Target, conserved oligomeric Golgi complex subunit 2 of Mytilus galloprovincialis (possibly a single domain): MFDIFSSLAEQYYSSTSDVLTSVKKMEESLKRLKKGRGTDKSSGSQGFTDDDKIRQQVMIDIENYGQQITNYGVDPAVLEHYQKLLQLSSEAKSAMTTSN

Starting design, an 81-residue minibinder: DDDDDDDDDSDRRKRAAIAKAERLIDDLAEDLKDAKKIPSKLPDARTESDVIRLRPRLISLLGQITGKNQEIVKLLRDILS

Modelled complex:
Amino acid sequence: MFDIFSSLAEQYYSSTSDVLTSVKKMEESLKRLKKGRGTDKSSGSQGFTDDDKIRQQVMIDIENYGQQITNYGVDPAVLEHYQKLLQLSSEAKSAMTTSN
Amino acid sequence: DDDDDDDDDSDRRKRAAIAKAERLIDDLAEDLKDAKKIPSKLPDARTESDVIRLRPRLISLLGQITGKNQEIVKLLRDILS
């Protein structure tokens, strides 16, 4: 029974971690490309706003997942893999505050 | 109403839900392959537009991840009940 929860949470963690890593690498690539052209007047906020939307969606999805399993009688605090998902949510939040 | 049929049907539903959840987890791993392709394309990107075009793909992949996860959680309700 709990093996399925572990597999689901691990897969969810791996998939979401890959998405966040891709966003971070896209931002690094844009930084290098913008440096080469010197075009910083675009106020970067439009380019980074879409990245922050992805990070916000990750945070929302992880919170919704925890609420769903709580509604079904599973305590998310005892799920080791949900704690890893919370770590990803914290990383996404920190990246939004540092993307300024 | 007779509990014997409900108990037997409940056990069959739990086994079917477990098999479906395992299949959906495998499908999620397949969707992951698309997510892994995005970092591998970044060295080939020559313009900001090439990089920015990858954002809708990431948003779509995140939606697929969330949708499959929600479907699996619904199956887990049947498993836990």

The site is helical. One stretch of the target runs from hydrophobic Ile4, Phe5 and Leu8, through polar Gln11, Ser15 and Asp18, to Met26 and Leu30. Another runs from acidic Asp50 and Asp51, past Ile54, Val58 and Asp61, to Tyr65 and Tyr72. The binder's helix 1 follows the first stretch, while its helix 2 touches both.

All structures and outcomes here come from computational prediction, and no binding has been measured. Each design is made from, and compared with, the best one so far, called the parent.

## Design 1: A29G

Ala29, in binder helix 1, only grazes target Gln11. Its substitution by glycine is predicted to be tolerated, and the parent stays. Gly29 keeps the same faint contact, so the methyl group probably contributes little.

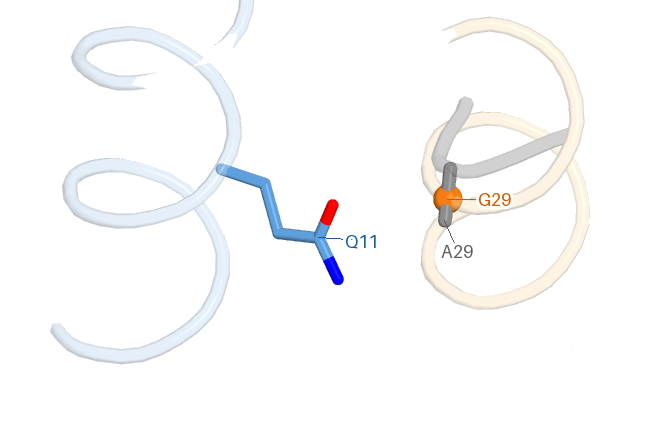
A29G beside target Gln11, with the old side chain in gray, the new in orange and target residues in blue. Each close-up shows one of several predicted models, with close polar atoms joined by dashes; only those that persist from model to model count as bonds in the text.

## Design 2: L42T and L76Y

Leu42 in binder helix 1 rests against target Lys25 and Met26, and Leu76 in helix 2 against target Ile4 and Phe5. With threonine and tyrosine in their places, the design is expected to be a far weaker binder and is dropped. It cannot be placed reliably on the target. Adding polar groups at both ends of the interface may disrupt hydrophobic packing, but neither substitution can be blamed alone.

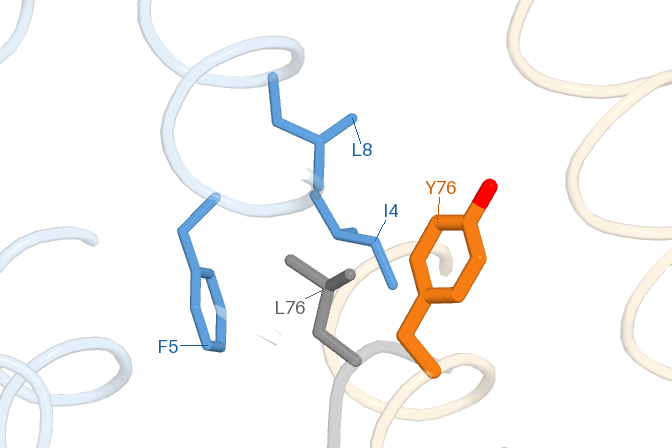
L76Y with target Ile4, Phe5 and Leu8.

## Design 3: I52Y and R55E

In binder helix 2, Ile52 touches target Leu30, while Arg55 lies against target Met26, Gly47 and Asp50 and forms a salt bridge with Asp51. Together the substitutions are expected to hurt, and neither is kept. The new tyrosine reaches target Leu30 and Gly47, but the glutamate puts negative charge beside both aspartates. Trading attraction for repulsion is the likely cause, although R55E is not tested separately.

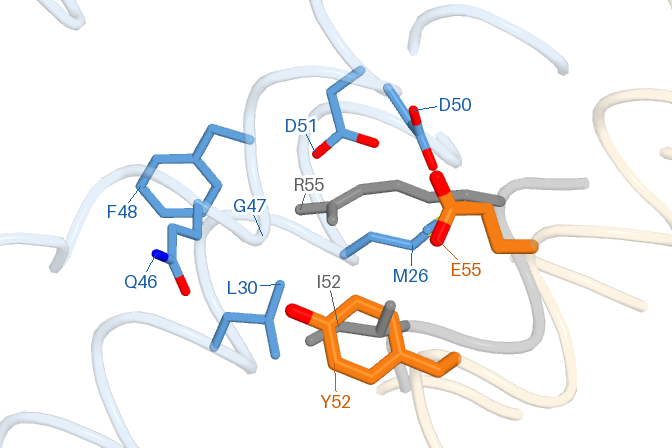
R55E and I52Y near target Met26, Leu30, Gly47, Asp50 and Asp51.

## Design 4: E48Y and L54I

Binder Glu48 contacts target Leu30 and Lys34, and Leu54, also in helix 2, brushes target Met26. The prediction is essentially unchanged, leaving the parent in place. The tyrosine retains only Leu30 as a partner, and the isoleucine makes no consistent contact. Neither original side chain appears essential.

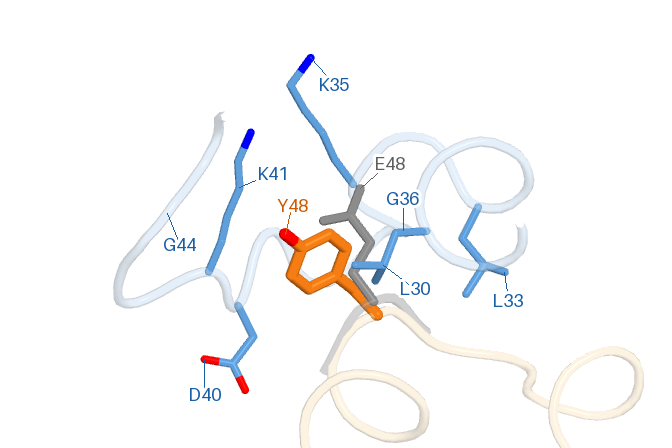
E48Y with nearby target residues, including Leu30 and Leu33.

## Design 5: L76M

Methionine replaces binder Leu76, which sits against target Ile4 and Phe5. The substitution is predicted to be neutral and is not adopted. Met76 keeps Phe5 but loses Ile4, while binder Ala35 and Lys36 gain contacts with target Ser22 and Asp18, respectively. A flexible hydrophobic side chain seems an adequate substitute on this nonpolar patch.

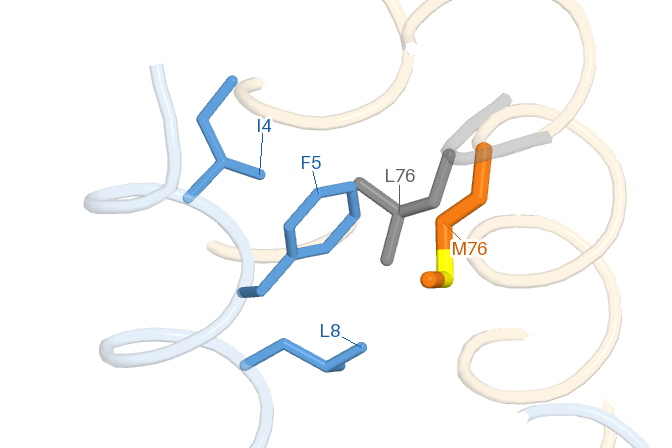
L76M with target Ile4, Phe5 and Leu8.

## Design 6: L32F and R46I

Leu32 in binder helix 1 lies over target Ser15 and Asp18, and Arg46 in the binder's loop just reaches target Leu33. The pair brings a predicted loss and is discarded. No dependable bound arrangement emerges, so contacts cannot explain it. A rigid aromatic ring may fit the polar surface poorly, or isoleucine may disturb the loop.

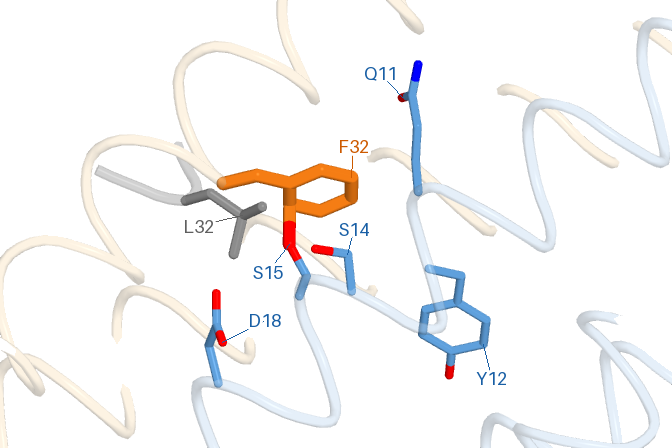
L32F among target Gln11, Tyr12, Ser14, Ser15 and Asp18.

## Design 7: T66K

Thr66, in binder helix 2, hydrogen-bonds to target Asp61. Lysine here is expected neither to help nor to hurt, and the parent stands. It forms a salt bridge with the same aspartate, perhaps gaining no more than it costs to desolvate and immobilize a long, charged side chain.

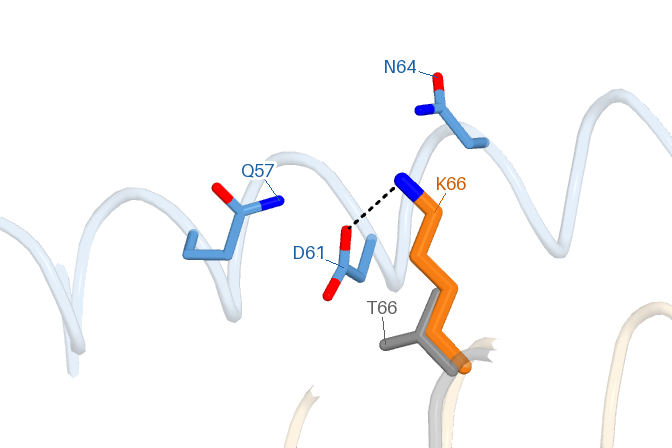
T66K with target Gln57, Asp61 and Asn64.

## Design 8: T66S

Serine keeps the hydroxyl with which binder Thr66 engages target Asp61, but lacks the methyl group. This too is predicted to be tolerated, without being carried forward. The hydrogen bond disappears and only a glancing contact remains, suggesting that the interface depends little on this bond.

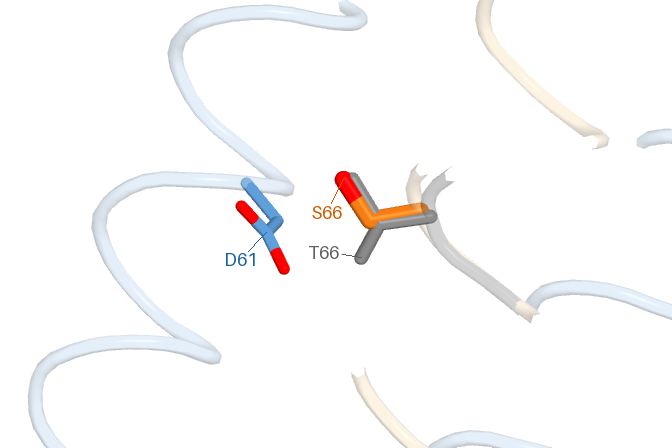
T66S beside target Asp61.

## Design 9: L58K

Leu58 of binder helix 2 nestles against target Ser22, Val23 and Met26. Lysine is predicted to be severely damaging, so leucine stays. The modelled complex is too uncertain to yield contacts. The likely problem is a charge forced into a largely nonpolar site, where it would shed water without finding a partner.

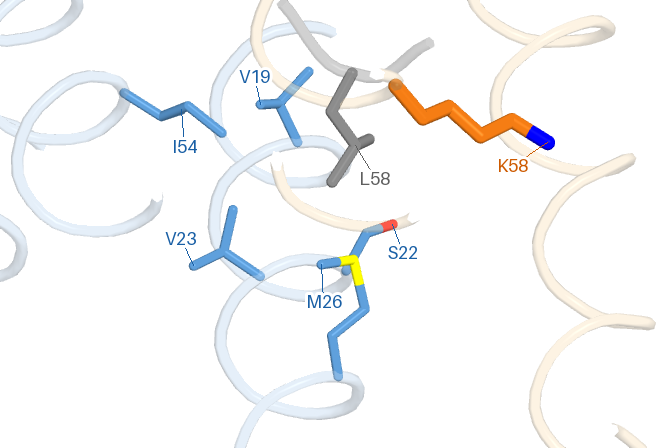
L58K laid onto the parent's pose, with target Val19, Ser22, Val23, Met26 and Ile54.

## Design 10: L42P and L76I

Proline replaces binder Leu42, next to target Lys25 and Met26, and isoleucine replaces binder Leu76, next to target Ile4 and Phe5. A weaker binder is expected, and the parent is retained. The design has no reliable placement. Proline may distort helix 1, and β-branched isoleucine may pack differently from leucine, but their effects cannot be separated.

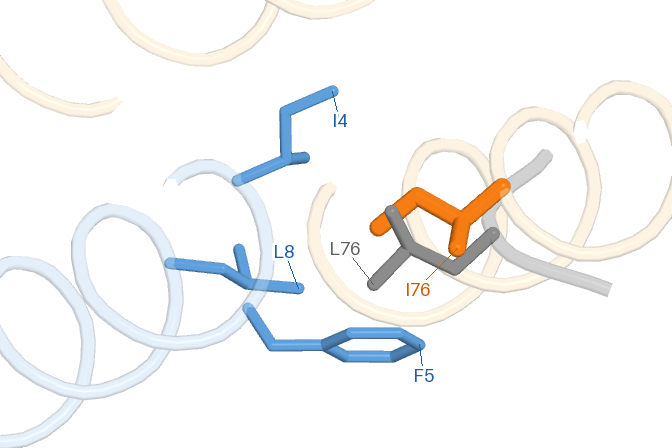
L76I with target Ile4, Phe5 and Leu8.

## Design 11: L32M

Binder Leu32, in contact with target Ser15 and Asp18, becomes methionine. There is no clear predicted gain or loss, and the parent stays. Met32 touches only Ser15, while binder Lys36 picks up target Asp18. Exchanging one nonpolar side chain for another probably leaves the local chemistry much as it was.

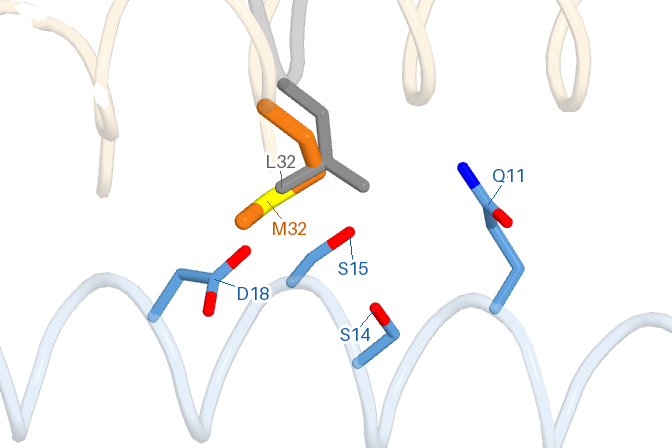
L32M with target Gln11, Ser14, Ser15 and Asp18.

## Design 12: A29E

Glutamate replaces binder Ala29, which scarcely reaches target Gln11. The expected effect is negligible, and alanine is retained. Glu29 does hydrogen-bond to that glutamine, but at the edge of the interface, competition from water probably makes such a bond worth little.

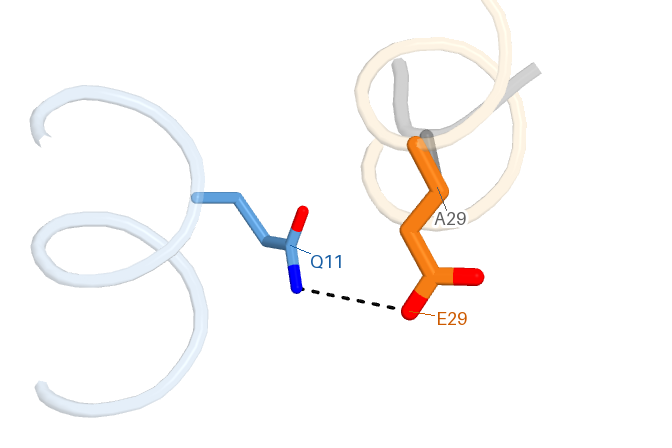
A29E beside target Gln11.

## Design 13: L32N

Asparagine puts an amide where binder Leu32 covers target Ser15 and Asp18. The substitution is predicted to be advantageous, and this design becomes the parent. Asn32 still touches target Ser15 and adds hydrogen bonds to Ser14 and Asp18. Nearby, the backbone of binder Leu28 bonds to target Ser15, and binder Ala35 meets target Asp18. Since methionine makes no difference here, the benefit probably comes from giving the target's polar groups hydrogen-bonding partners.

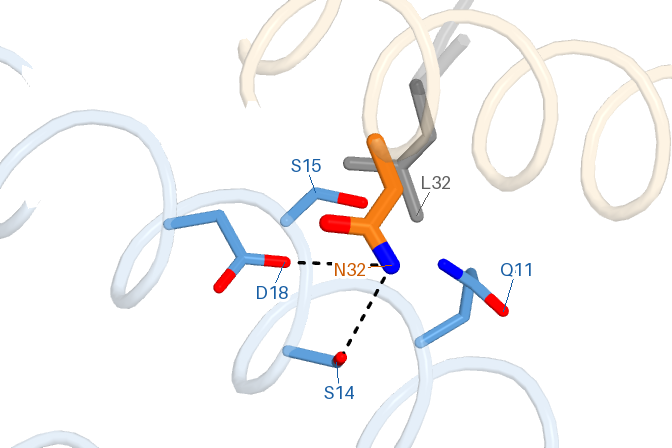
L32N with target Gln11, Ser14, Ser15 and Asp18.

## Design 14: K74Q

Lys74 in binder helix 2 makes only marginal contact with target Tyr72. Glutamine is predicted to be neutral and is not kept. It is just as peripheral as the lysine, so charge at this position seems unimportant.

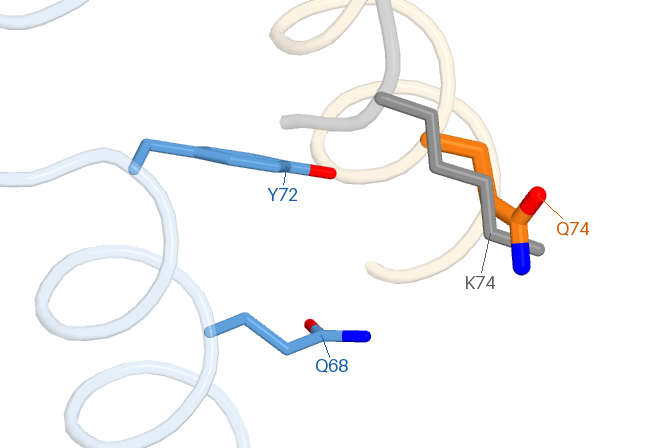
K74Q near target Gln68 and Tyr72.

## Design 15: A35L

In the parent's helix 1, Ala35 touches target Asp18 and Val19, and its backbone hydrogen-bonds to target Ser22. With leucine, the design is expected to be a stronger binder, and A35L joins L32N in the parent. Leu35 spans target Ser15, Asp18 and Val19, and binder Asn32 gains a hydrogen bond to Ser15. The larger side chain probably fills space that alanine leaves open, outweighing the loss of the Ser22 bond and some contacts earlier in helix 1.

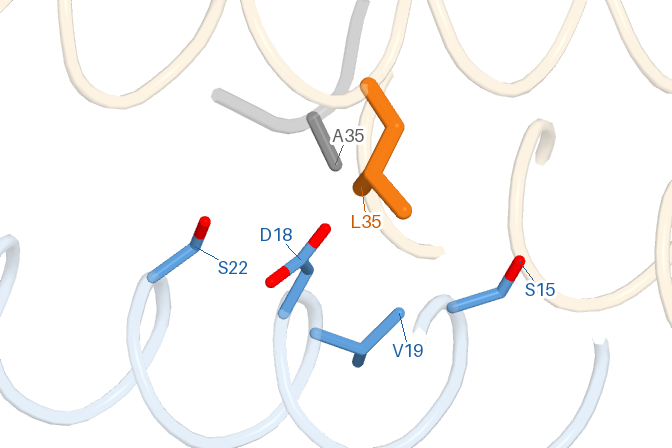
A35L with target Ser15, Asp18, Val19 and Ser22.

## Design 16: P39K

Pro39, in binder helix 1, lightly touches target Ser22 and Lys25. Lysine is predicted to be tolerated without clear benefit, so the parent is unchanged. Lys39 lies along target Thr21 and Lys25 and forms a salt bridge with Asp18, while binder Leu42 gains contacts with target Ser22 and Ser29. These additions look favorable but apparently do not suffice.

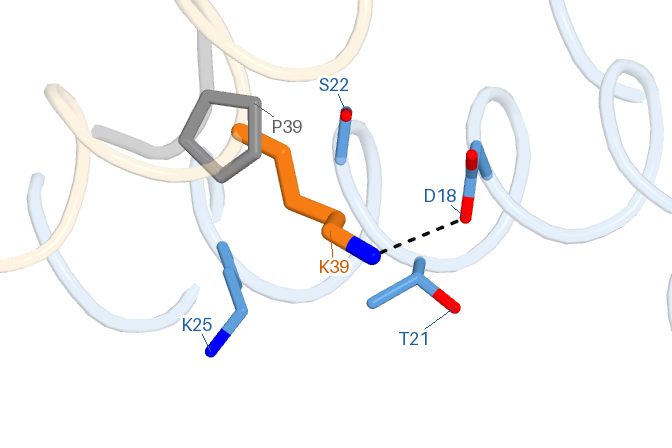
P39K with target Asp18, Thr21, Ser22 and Lys25.

## Design 17: V73F

Val73, in binder helix 2, contacts target Phe5, Gln68 and Tyr72. Phenylalanine leaves predicted binding about level, and the parent stands. Phe73 meets target Tyr65, Gln68 and Tyr72 but not Phe5, and binder Arg55 loses a salt bridge to target Asp50. The gains and losses may cancel.

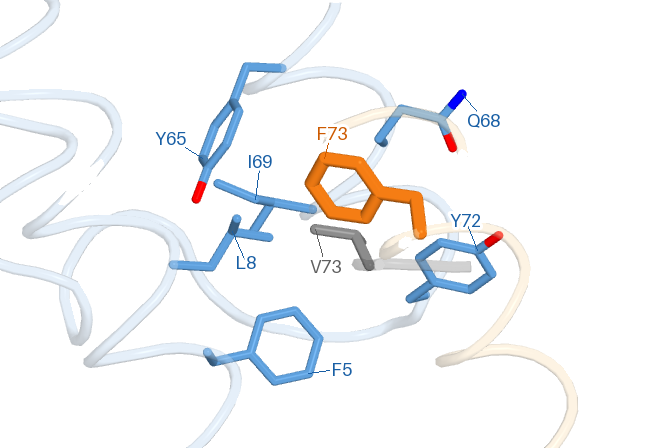
V73F among target Phe5, Leu8, Tyr65, Gln68, Ile69 and Tyr72.

## Design 18: P39K and V73F

The two preceding substitutions are combined, replacing binder Pro39 near target Ser22 and Lys25, and binder Val73 against target Phe5, Gln68 and Tyr72. The result is a predicted gain, and both enter the parent. Lys39 again pairs with target Asp18, while Phe73 now reaches target Phe5, Leu8 and Ile69 as well as Tyr65, Gln68 and Tyr72. Some contacts elsewhere are lost, including that of binder Ile65 with target Ser15. As neither substitution is expected to help alone, small benefits may add up, or the lysine may favor a pose that seats the ring more deeply.

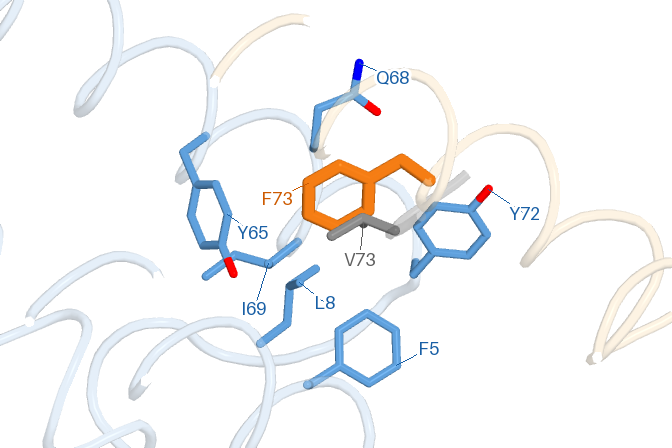
V73F in the combined design, with target Phe5, Leu8, Tyr65, Gln68, Ile69 and Tyr72.

## Design 19: I65L

Ile65 of binder helix 2 rests on target Tyr12. Its isomer leucine is expected to hurt and is rejected. Leu65 keeps that contact and adds target Ser15, but binder Phe73 loses target Phe5, and binder Glu48 loses its salt bridge to target Arg37. Local contacts do not explain the outcome; the altered branching may shift the helix enough to loosen both ends.

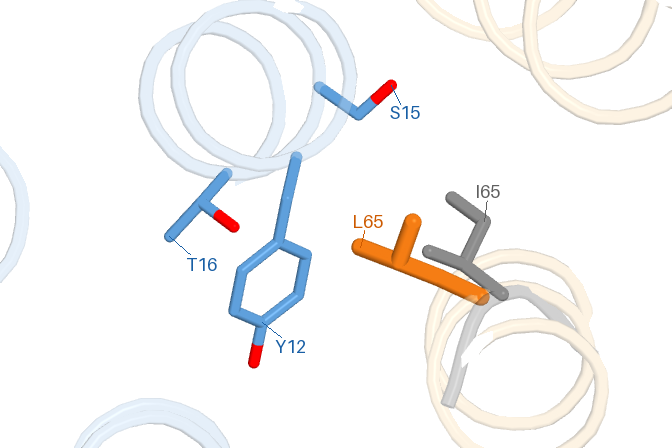
I65L with target Tyr12, Ser15 and Thr16.

## The resulting interface

Design 18, carrying L32N, A35L, P39K and V73F, is the best overall. Its interface is modelled with confidence, and it is expected to be a far stronger binder than the starting design.

Final sequence: DDDDDDDDDSDRRKRAAIAKAERLIDDLAEDNKDLKKIKSKLPDARTESDVIRLRPRLISLLGQITGKNQEIFKLLRDILS

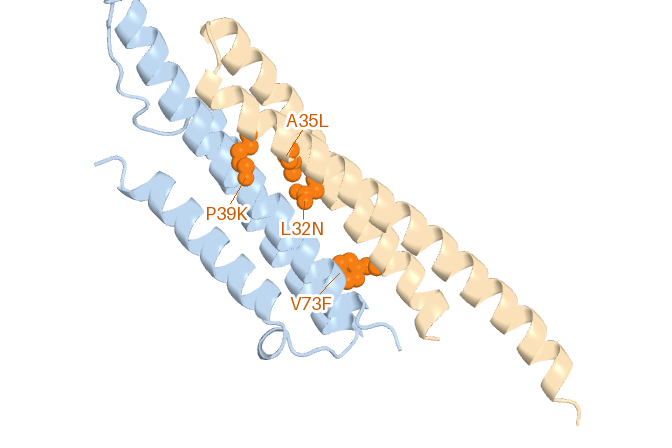
The whole final complex, with the target in pale blue, the binder in pale orange and side chains that differ from the start as orange spheres.

The predictions favor a hydrophobic face along the binder's helix 2: Leu58 against target Val19 and Ser22, Ile59 against target Ile54, Leu62 against target Val58, and Ile65 against target Tyr12. At one end, binder Leu42 and Val51 cover target Met26. At the other, leucine or methionine at binder position 76 covers target Phe5, and phenylalanine at 73 fills the target's aromatic cluster, with a predicted benefit only alongside Lys39.

Around target Ser14, Ser15, Asp18 and Val19, the favored binder offers a small amide at position 32, a larger aliphatic side chain at 35 and a positive charge at 39. It also keeps Arg55 opposite target Asp50 and Asp51. Binder positions 29, 48, 54, 66 and 74 accept the substitutions tried without a predicted gain.

The predictions argue most clearly against lysine at binder position 58 and leucine at 65. On the weaker evidence of paired substitutions, they also disfavor an acid at 55, an aromatic ring at 32, threonine or proline at 42, and tyrosine or isoleucine at 76.